# Reading an interface one mutant at a time: a minibinder on a copper chaperone

The target is the copper chaperone PCu(A)C from Spirochaetia. All structures and binding effects described here are computed predictions; none has been measured in a laboratory.

Target sequence: MRRNFLTLLLWITSCSLCCTPGTIEVDDAYMPTPLNTRAAAVYLRITNNSELGAILTGGRADIASRVEVHRTEELEGLVKMKRLSETLVPAGDTVEFRPGALHLMLLDLNRIPEPGTEIELTLTFKHQPDRVIKIPVVSPQDALK
Starting binder sequence: QEESENYVLVTVPAELIKTKEQLLLLAENYGGPVKPFDEDDDDDGLFSIRKLDGDEDENGLTTYIIESVEEEEEEQ

Predicted complex (target, then binder):
């Protein structure tokens, strides 16, 4: 009885390691209040806990006409931003969207959101469902802290 | 904050801009819209960002100028 009980317990413990379907997780999201309605940046962190690579293609938001993924390059105060049509988030990996690197750009906004509010952003992926997230809007001063 | 067709002036407490990342946050959030993005062009914008004249003022504020820059494509 004891040997069989302990063997069963070990098998139950081993079975607790079965694969749990992973998800795309987004955290550390924020949007500094834009100066005008032409463009606003969103910074965030995407973690792909699934077993398949995810290809981010951009997004949509009710406050903007377009949402694009951009990459910044800088040398000696000269700043270049390039649009990326596809951004890979490898399986089991994290991609950070931070100032001076990757970021989302909301273009042609219909209003300027106030600090302390939220906007809704839908992230779009090539072969995965859309992901809806809430983005806190912060003052530029608070974003710099 | 001051805006015109060709540049943006951004005045912030000097202590808030200590890293390149913080400086590029200003450029991405205040400079990028100076030149309209062209959906058919992979290059969505070229900007310069620099301090205006010297260090912080008597109130501890620093002003940056962000200007749209035209990329030169001359051969040779």
């Amino acid at each position: 009885m004891r040997r069989n009980f302990l063997t069963l317990l070990l098998w139950i413990t081993s079975c607790s390691l079965c694969c749990t379907p992973g998800t795309i997780e987004v955290d550390d999201a924020y949007m500094p209040t834009p100066l005008n309605t032409r463009a606003a940046a969103v910074y965030l962190r995407i973690t792909n806990n699934s077993e398949l690579g995810a290809i981010l293609t951009g997004g949509r938001a009710d406050i903007a006409s377009r949402v694009e993924v951009h990459r910044t390059e800088e040398l000696e105060g000269l700043v270049k931003m390039k649009r990326l049509s596809e951004t890979l988030v490898p399986a089991g990996d994290t991609v950070e969207f931070r100032p001076g690197a990757l970021h989302l750009m909301l273009l042609d906004l219909n209003r300027i959101p106030e600090p302390g509010t939220e906007i809704e952003l839908t992230l779009t992926f090539k072969h995965q469902p859309d992901r809806v997230i809430k983005i806190p809007v912060v003052s530029p001063q608070d974003a710099l802290k | 904050q001051e805006e015109s067709e060709n540049y943006v002036l951004v005045t912030v407490p000097a202590e808030l801009i200590k890293t390149k990342e913080q400086l590029l946050l200003l450029a991405e959030n205040y400079g990028g819209p100076v030149k309209p993005f062209d959906e058919d062009d992979d290059d969505d914008g070229l900007f310069s960002i620099r301090k205006l004249d010297g260090d912080e003022d008597e109130n501890g504020l620093t002003t940056y100028i962000i200007e749209s820059v035209e990329e030169e494509e001359e051969e040779q």

1. What happens if Tyr30, on the binder's helix 1, is trimmed to valine (Y30V)? Predicted affinity stays about the same, so the starting design remains the parent. In the parent, Tyr30 packs against the target's Leu35. Val30 still does, and its backbone adds a hydrogen bond to target Asn36. Elsewhere, binder Glu3 loses its own bond to Asn36, and Pro33 loses a backbone bond to target Arg38. The likely reason for the small effect is that valine is also nonpolar and still suits Leu35.

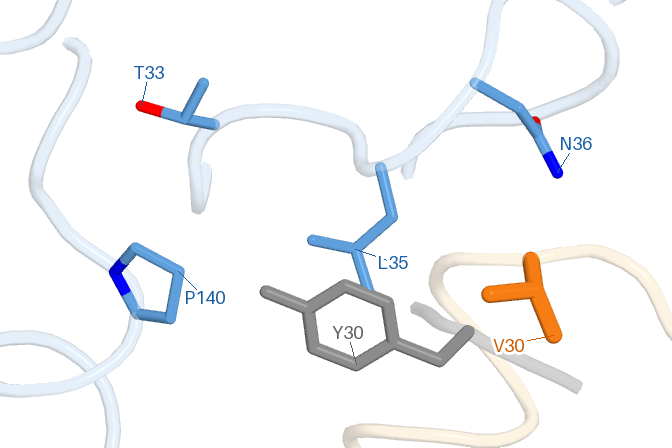
Close-up of Y30V near target residues Leu35, Asn36 and Pro140, with the old side chain in gray, the new one in orange and the target's residues in blue. In every panel, a dashed line is a polar contact in that particular model; the text counts only contacts that most of the models share.

2. Can helix 1 do without the proline at position 33 (P33A)? Yes: predicted affinity increases, and this mutant becomes the parent. Pro33 packs on target Arg38 and Ala39, with a backbone hydrogen bond to Arg38. Ala33 keeps that bond, adds a second backbone bond to Asn36, and rests on Leu35 instead. Alanine lacks proline's rigid ring, which probably lets the backbone settle more easily here. Binder Glu21 also gains a salt bridge with target Arg98.

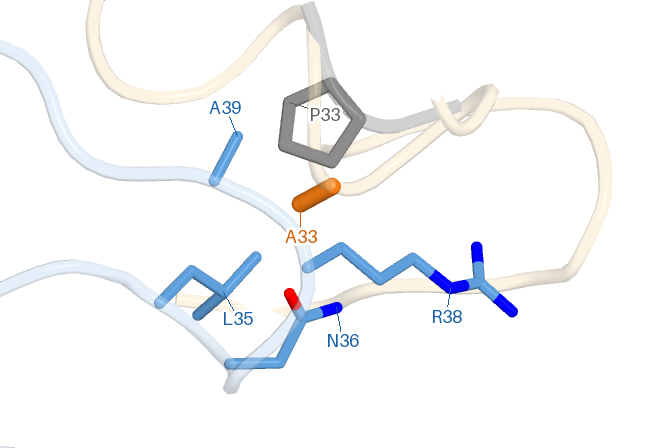
Close-up of P33A beside target residues Leu35, Asn36, Arg38 and Ala39.

3. What do three mutations do together: A27V and N29Q on helix 1, and D44Y on strand 3? Predicted affinity increases, and the triple mutant is the new parent. Val27 packs on target Val79, as Ala27 did. Gln29 stays against Pro32, while its side chain gains hydrogen bonds to the backbone of Pro32 and Thr33. The largest change in contacts is at position 44: Asp44 hardly meets the target, whereas Tyr44 covers His70, Met81, Met105 and Leu107. A bulky aromatic plausibly suits that mostly nonpolar surface better than a small charged group, though the three mutations are not separated.

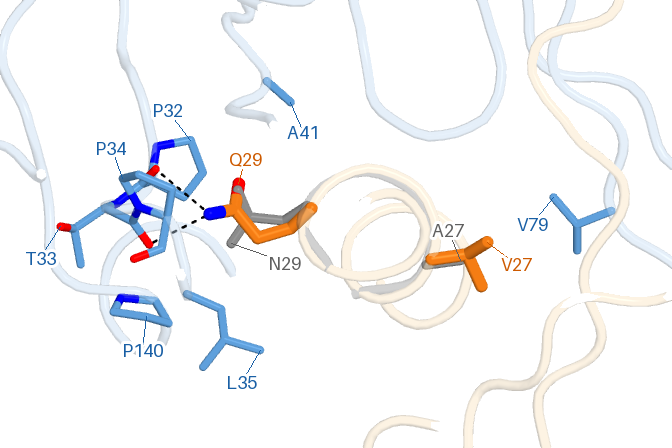
Close-up of A27V and N29Q, with target residues including Pro32, Thr33 and Val79.

4. How does the parent respond to L25F on helix 1, V34I in the loop after it, and G45T on strand 3? Predicted affinity increases again, and this mutant is carried forward. Leu25 already touches target Tyr43, Pro99 and Ala143; Phe25 keeps all three and adds Pro32 and Leu144. Ile34 gains a backbone hydrogen bond to Arg38, and Thr45 preserves the backbone pairing with Met81. In exchange, binder Asp42 gives up its bonds to target Arg83. Phenylalanine's larger nonpolar surface may help, but the gain belongs to the set.

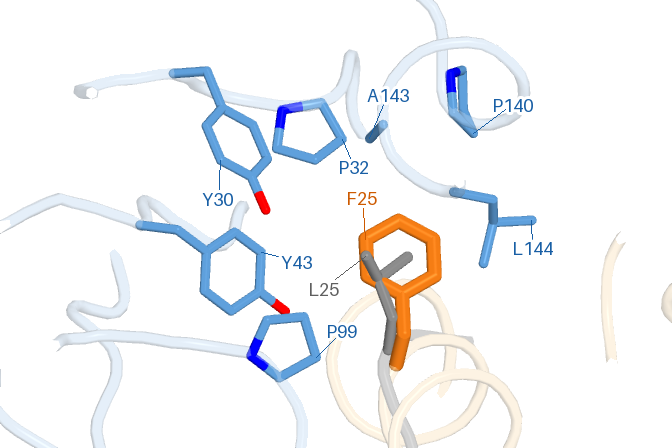
Close-up of L25F among target residues Pro32, Tyr43, Pro99, Ala143 and Leu144.

5. Would four further mutations, F25Y, Y30L and A33Q on helix 1 with T45V on strand 3, be tolerated? Predicted affinity decreases, so the parent stays. Tyr25 loses contact with target Pro99 and Ala143. Leu30 still packs on Leu35, but Gln33 gives up the backbone hydrogen bonds to Asn36 and Arg38. Val45 keeps its pairing with Met81 and packs on it too. One possible reason is that tyrosine's polar hydroxyl fits the nonpolar pocket around position 25 less well; the test cannot say how much each mutation costs.

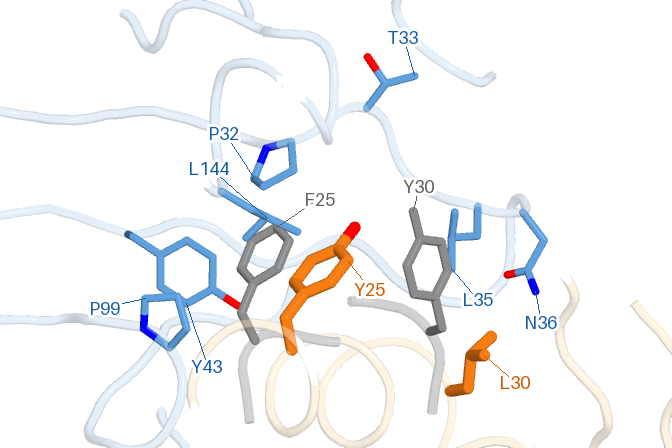
Close-up of F25Y and Y30L, with target residues including Pro32, Leu35, Tyr43 and Leu144.

6. What if helix 1 has its charges rearranged by E21K, L24E and E28M? Predicted affinity decreases sharply, and the parent is kept. Lys21, like Glu21, has only slight contact with the target. Leu24 packs on target Thr72, Val79 and Gly100; Glu24 keeps only Gly100 and sits close to Glu74, which has the same charge. Glu28 hydrogen-bonds to Tyr43, Thr72 and the backbone of Gly100, while Met28 retains the packing on Met81, Pro99 and His103 but none of those bonds. Methionine's side chain is a poor substitute for a carboxylate in hydrogen bonding, which may explain part of the loss.

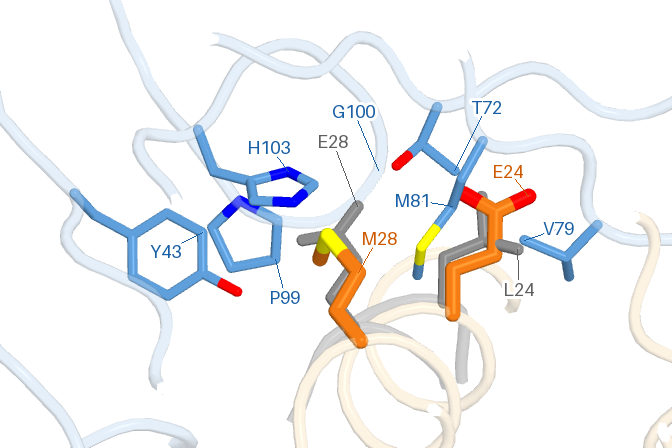
Close-up of L24E and E28M near target residues Tyr43, Thr72, Val79, Met81 and Gly100.

7. Can larger or more polar side chains replace V27M on helix 1 and T45W, F47M and I49Q on strand 3? Predicted affinity falls steeply, and the parent does not change. In the parent, Val27 packs on target Val79, Thr45 and Phe47 pair through their backbones with Met81 and Val79, and Phe47 also covers Met81. Ile49 makes little contact. The mutant's placement on the target is too uncertain to read new contacts, so the cause remains open.

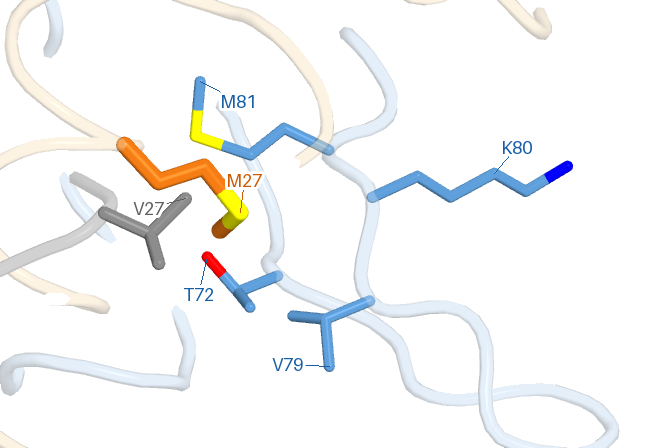
Close-up of V27M with target residues Thr72, Val79, Lys80 and Met81.

8. What follows from V12I on strand 2, Q29V on helix 1, E39S in a loop and L46Y on strand 3? Predicted affinity increases, making this mutant the parent. Ile12 now reaches target Gln141, which Val12 does not. Val29 trades Gln29's hydrogen bond to the Thr33 backbone for packing on Pro32 and Pro140. Tyr46 keeps Lys80 and adds Leu78, while Ser39 abandons a salt bridge with Arg66. Binder Phe25 and Tyr30 also pick up Pro140. Added nonpolar contact probably outweighs the lost polar ones, but no single mutation can claim the gain.

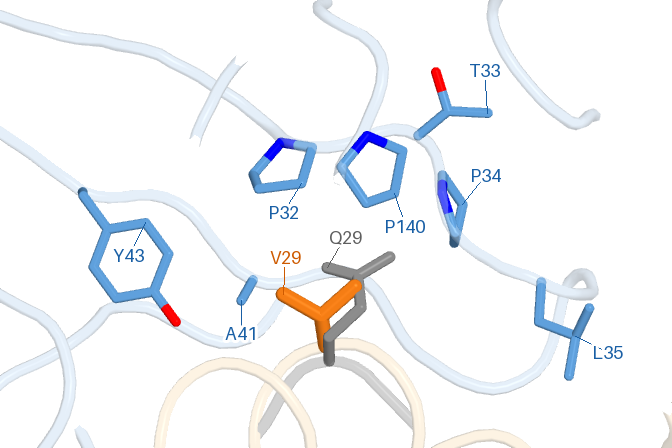
Close-up of Q29V with target residues including Pro32, Thr33 and Pro140.

9. Glu28 sits in the middle of the helix 1 contacts; what does an aromatic do there on its own (E28F)? Predicted affinity drops by a large margin, and the parent holds. Glu28's hydrogen bonds to target Tyr43, Thr72 and the Gly100 backbone all vanish, as does its contact with Pro99. Phe28 still packs on Thr72, Val79, Met81 and His103. Because this is the only mutation, the loss can be assigned to it, and the likeliest reason is that phenylalanine cannot replace the carboxylate's polar bonds.

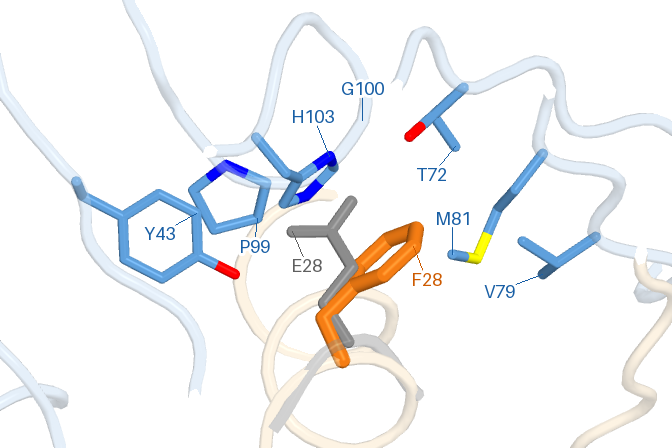
Close-up of E28F with target residues including Tyr43, Thr72, Met81, Gly100 and His103.

10. Does a bigger nonpolar side chain help at loop position 17 (I17F)? No, predicted affinity decreases and the parent stays. Phe17 touches target Leu144 just as Ile17 does. Its neighbors fare less well: Ile12 loses Gln141, and Leu16 loses Leu144. The extra bulk may push these residues aside.

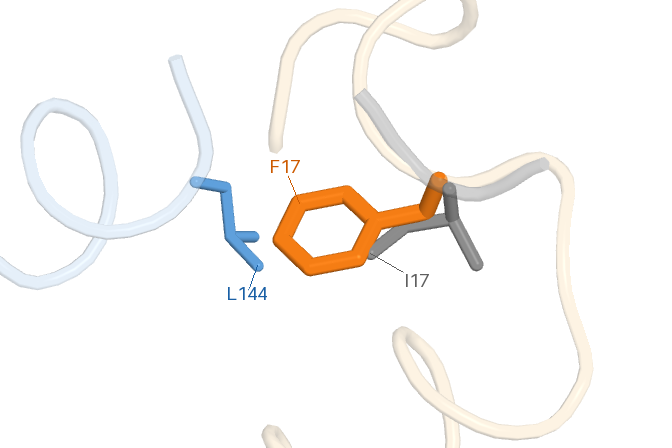
Close-up of I17F beside target residue Leu144.

11. How do E3D on strand 1, I12R on strand 2 and A33L on helix 1 combine? Predicted affinity declines severely, so the parent is retained. In the parent, Glu3 packs on target Leu35 and Asn36 and hydrogen-bonds to Asn36, Ile12 packs on Gln141, and Ala33 makes backbone bonds to Asn36 and Arg38. The mutant's predicted position is not reliable enough to show what replaces them, and the three effects cannot be separated.

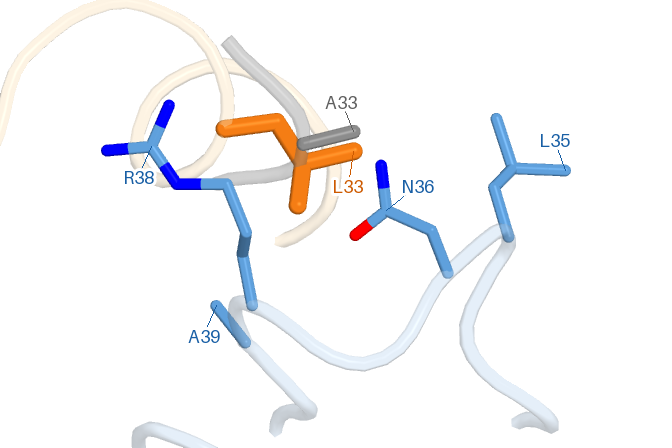
Close-up of A33L near target residues Leu35, Asn36, Arg38 and Ala39.

12. What becomes of the parent with P13S on strand 2, I17M and K35E in loops, and E28L on helix 1? Predicted affinity is greatly reduced, and the parent is unchanged. Leu28 packs on target Tyr43, Met81, Pro99 and His103 but makes none of Glu28's hydrogen bonds. Met17 loses Leu144. Ser13 has no steady contact, and Glu35 only grazes Arg38. Leucine's lack of polar groups is a probable contributor, in line with E28F alone, although the other mutations may add to the damage.

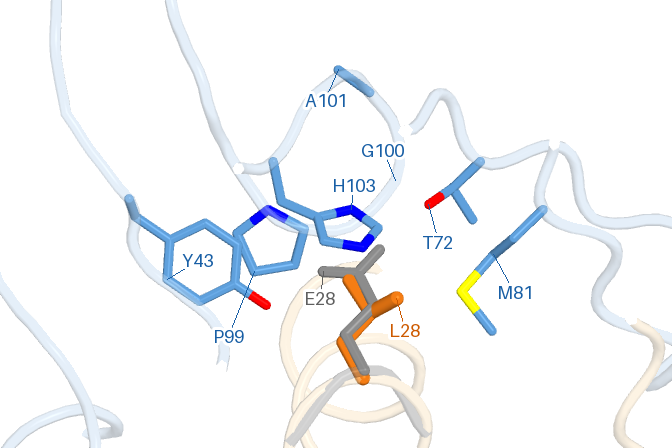
Close-up of E28L with target residues including Tyr43, Thr72, Pro99, Gly100 and His103.

13. Lys35 lies in a loop with no steady hold on the target; does K35L matter? Hardly: predicted affinity shows no clear change, and the parent remains. Leu35 of the binder gains a backbone hydrogen bond to target Arg38, while binder Val8 loses its packing on the target's own Leu35. This small gain and small loss may roughly cancel.

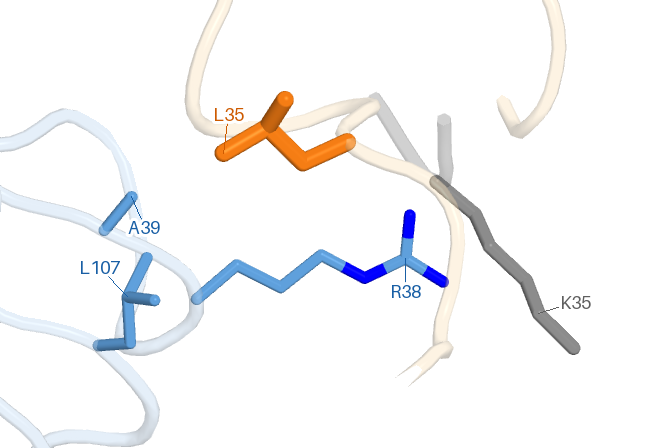
Close-up of K35L near target residues Arg38, Ala39 and Leu107.

14. What if E28F returns alongside P36A and D43Y in loops and Y44H on strand 3? Predicted affinity plunges, leaving the parent in place. Phe28 again lacks the hydrogen bonds to target Tyr43, Thr72 and Gly100. His44 loses Tyr44's packing on Lys80 and Lys82, and Tyr43 of the binder makes no steady contact; neither version of position 36 does. The missing polar bonds at position 28 probably account for much of the drop, since E28F alone is already very costly.

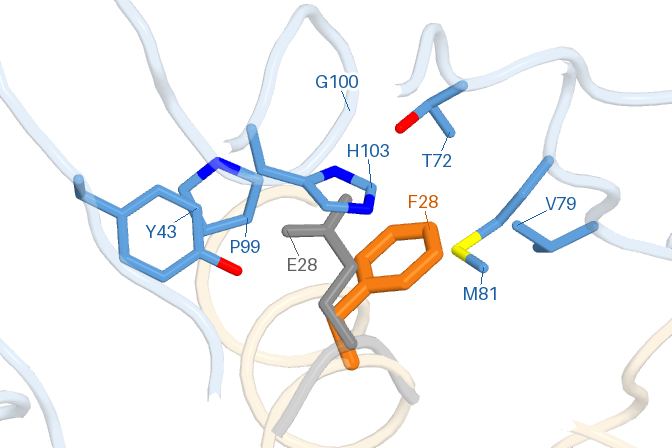
Close-up of E28F, made here with three other mutations, near target residues Tyr43, Thr72, Val79 and Gly100.

15. Can I12S on strand 2, E28W on helix 1 and F47E on strand 3 be accommodated together? Predicted affinity decreases markedly, and the parent stands. At stake are Ile12's packing on target Gln141, Glu28's hydrogen bonds, and Phe47's packing on Met81. No trustworthy placement of the mutant emerges, so its new contacts are unknown. Tryptophan, lacking a carboxylate, would be expected to replace Glu28 poorly, but the shares of the three mutations stay unresolved.

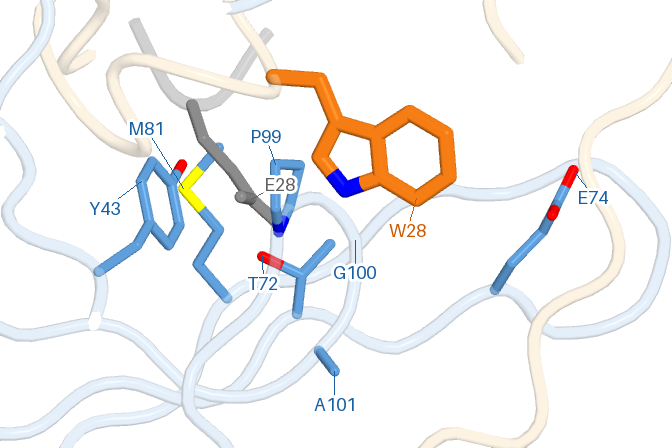
Close-up of E28W with target residues including Tyr43, Thr72, Pro99 and Gly100.

16. Do mutations at the margins count: D43E and E70T in loops, and S68L on strand 4? Predicted affinity is essentially level, and the parent is kept. Glu43, like Asp43, only brushes target Met81 and Lys82, and positions 68 and 70 have no steady target contact before or after. With so little contact to alter, a flat result is unsurprising.

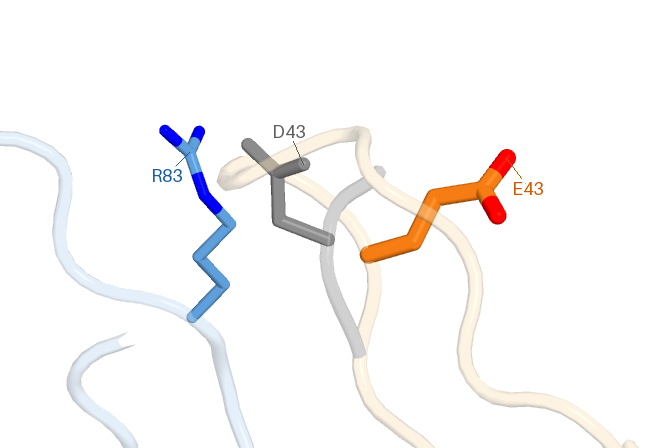
Close-up of D43E near target residue Arg83.

17. How much do side chains on strand 3 contribute, tested by Y46N and F47S with I34M in a loop? Predicted affinity is about equal, so the parent continues. Asn46 only skims target Leu78 and Lys80, where Tyr46 packs firmly. Ser47 loses Met81 but keeps the backbone pairing with Val79. Met34 gains a backbone hydrogen bond to Arg38, and binder Asp43 forms a salt bridge with Lys82. These new polar contacts may offset the lost packing.

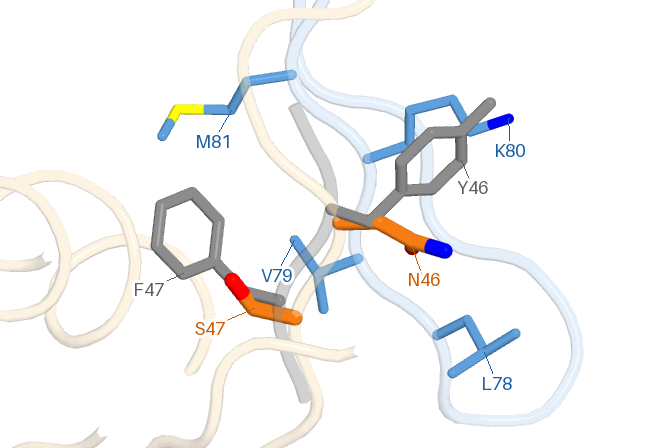
Close-up of Y46N and F47S near target residues Leu78, Val79, Lys80 and Met81.

18. Finally, what do Q1A and E73L in loops do alongside Y30W and G32I on helix 1? Predicted affinity decreases, and the parent is not replaced. Trp30 packs on target Leu35 and Pro140 as Tyr30 does, Ala1 gains Leu35, and Ile32 gains Ala39, Ala40, Met81 and Met105. Position 73 touches nothing steadily. Only binder Leu24's contact with Thr72 is lost, so the contacts do not explain the decline.

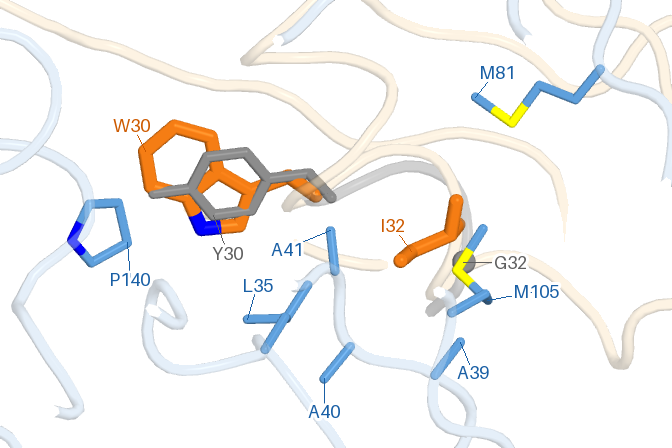
Close-up of Y30W and G32I with target residues including Leu35, Ala39, Met81, Met105 and Pro140.

The best design overall is the mutant from question 8, whose predicted affinity is far higher than that of the starting design.

Final binder sequence: QEESENYVLVTIPAELIKTKEQLLFLVEVYGGAIKPFDSDDDDYTYFSIRKLDGDEDENGLTTYIIESVEEEEEEQ

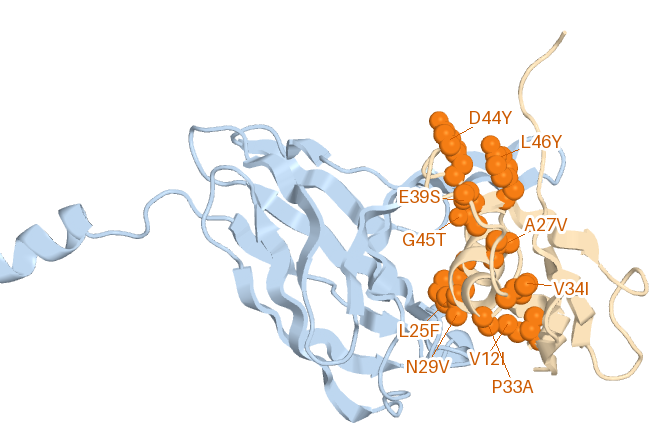
The whole final complex, with the target in pale blue, the binder in pale orange, and side chains that differ from the start shown as orange spheres.

What does this target want from a binder? The predictions favor helix 1 as the core of the interface, and Glu28 as its clearest requirement. Phenylalanine there is very costly by itself, and methionine, leucine and tryptophan all appear in mutants that fall just as hard. A side chain that can hydrogen-bond to target Tyr43, Thr72 and the Gly100 backbone is needed; nonpolar packing alone does not suffice.

Around that polar center, the surface formed by Pro32, Tyr43, Pro99, Pro140, Ala143 and Leu144 appears to favor nonpolar side chains: phenylalanine at 25 and valine at 29, though both arrive in groups. Position 24 probably wants leucine rather than an acid, given nearby Glu74, which Lys20 already meets with a salt bridge. Alanine at 33 is supported on its own over proline; glutamine and leucine appear there only in losing combinations. Ile17 is preferable to phenylalanine.

On strand 3, keep the backbone pairing of positions 45 and 47 with Met81 and Val79. Threonine at 45 is a sound choice, while the side chains at 46 and 47 seem more negotiable, since Y46N and F47S together with I34M leave the prediction level. Avoid spending effort on positions 35 and 43, where K35L alone and D43E in company change little, and avoid assuming that more contact always means tighter predicted binding.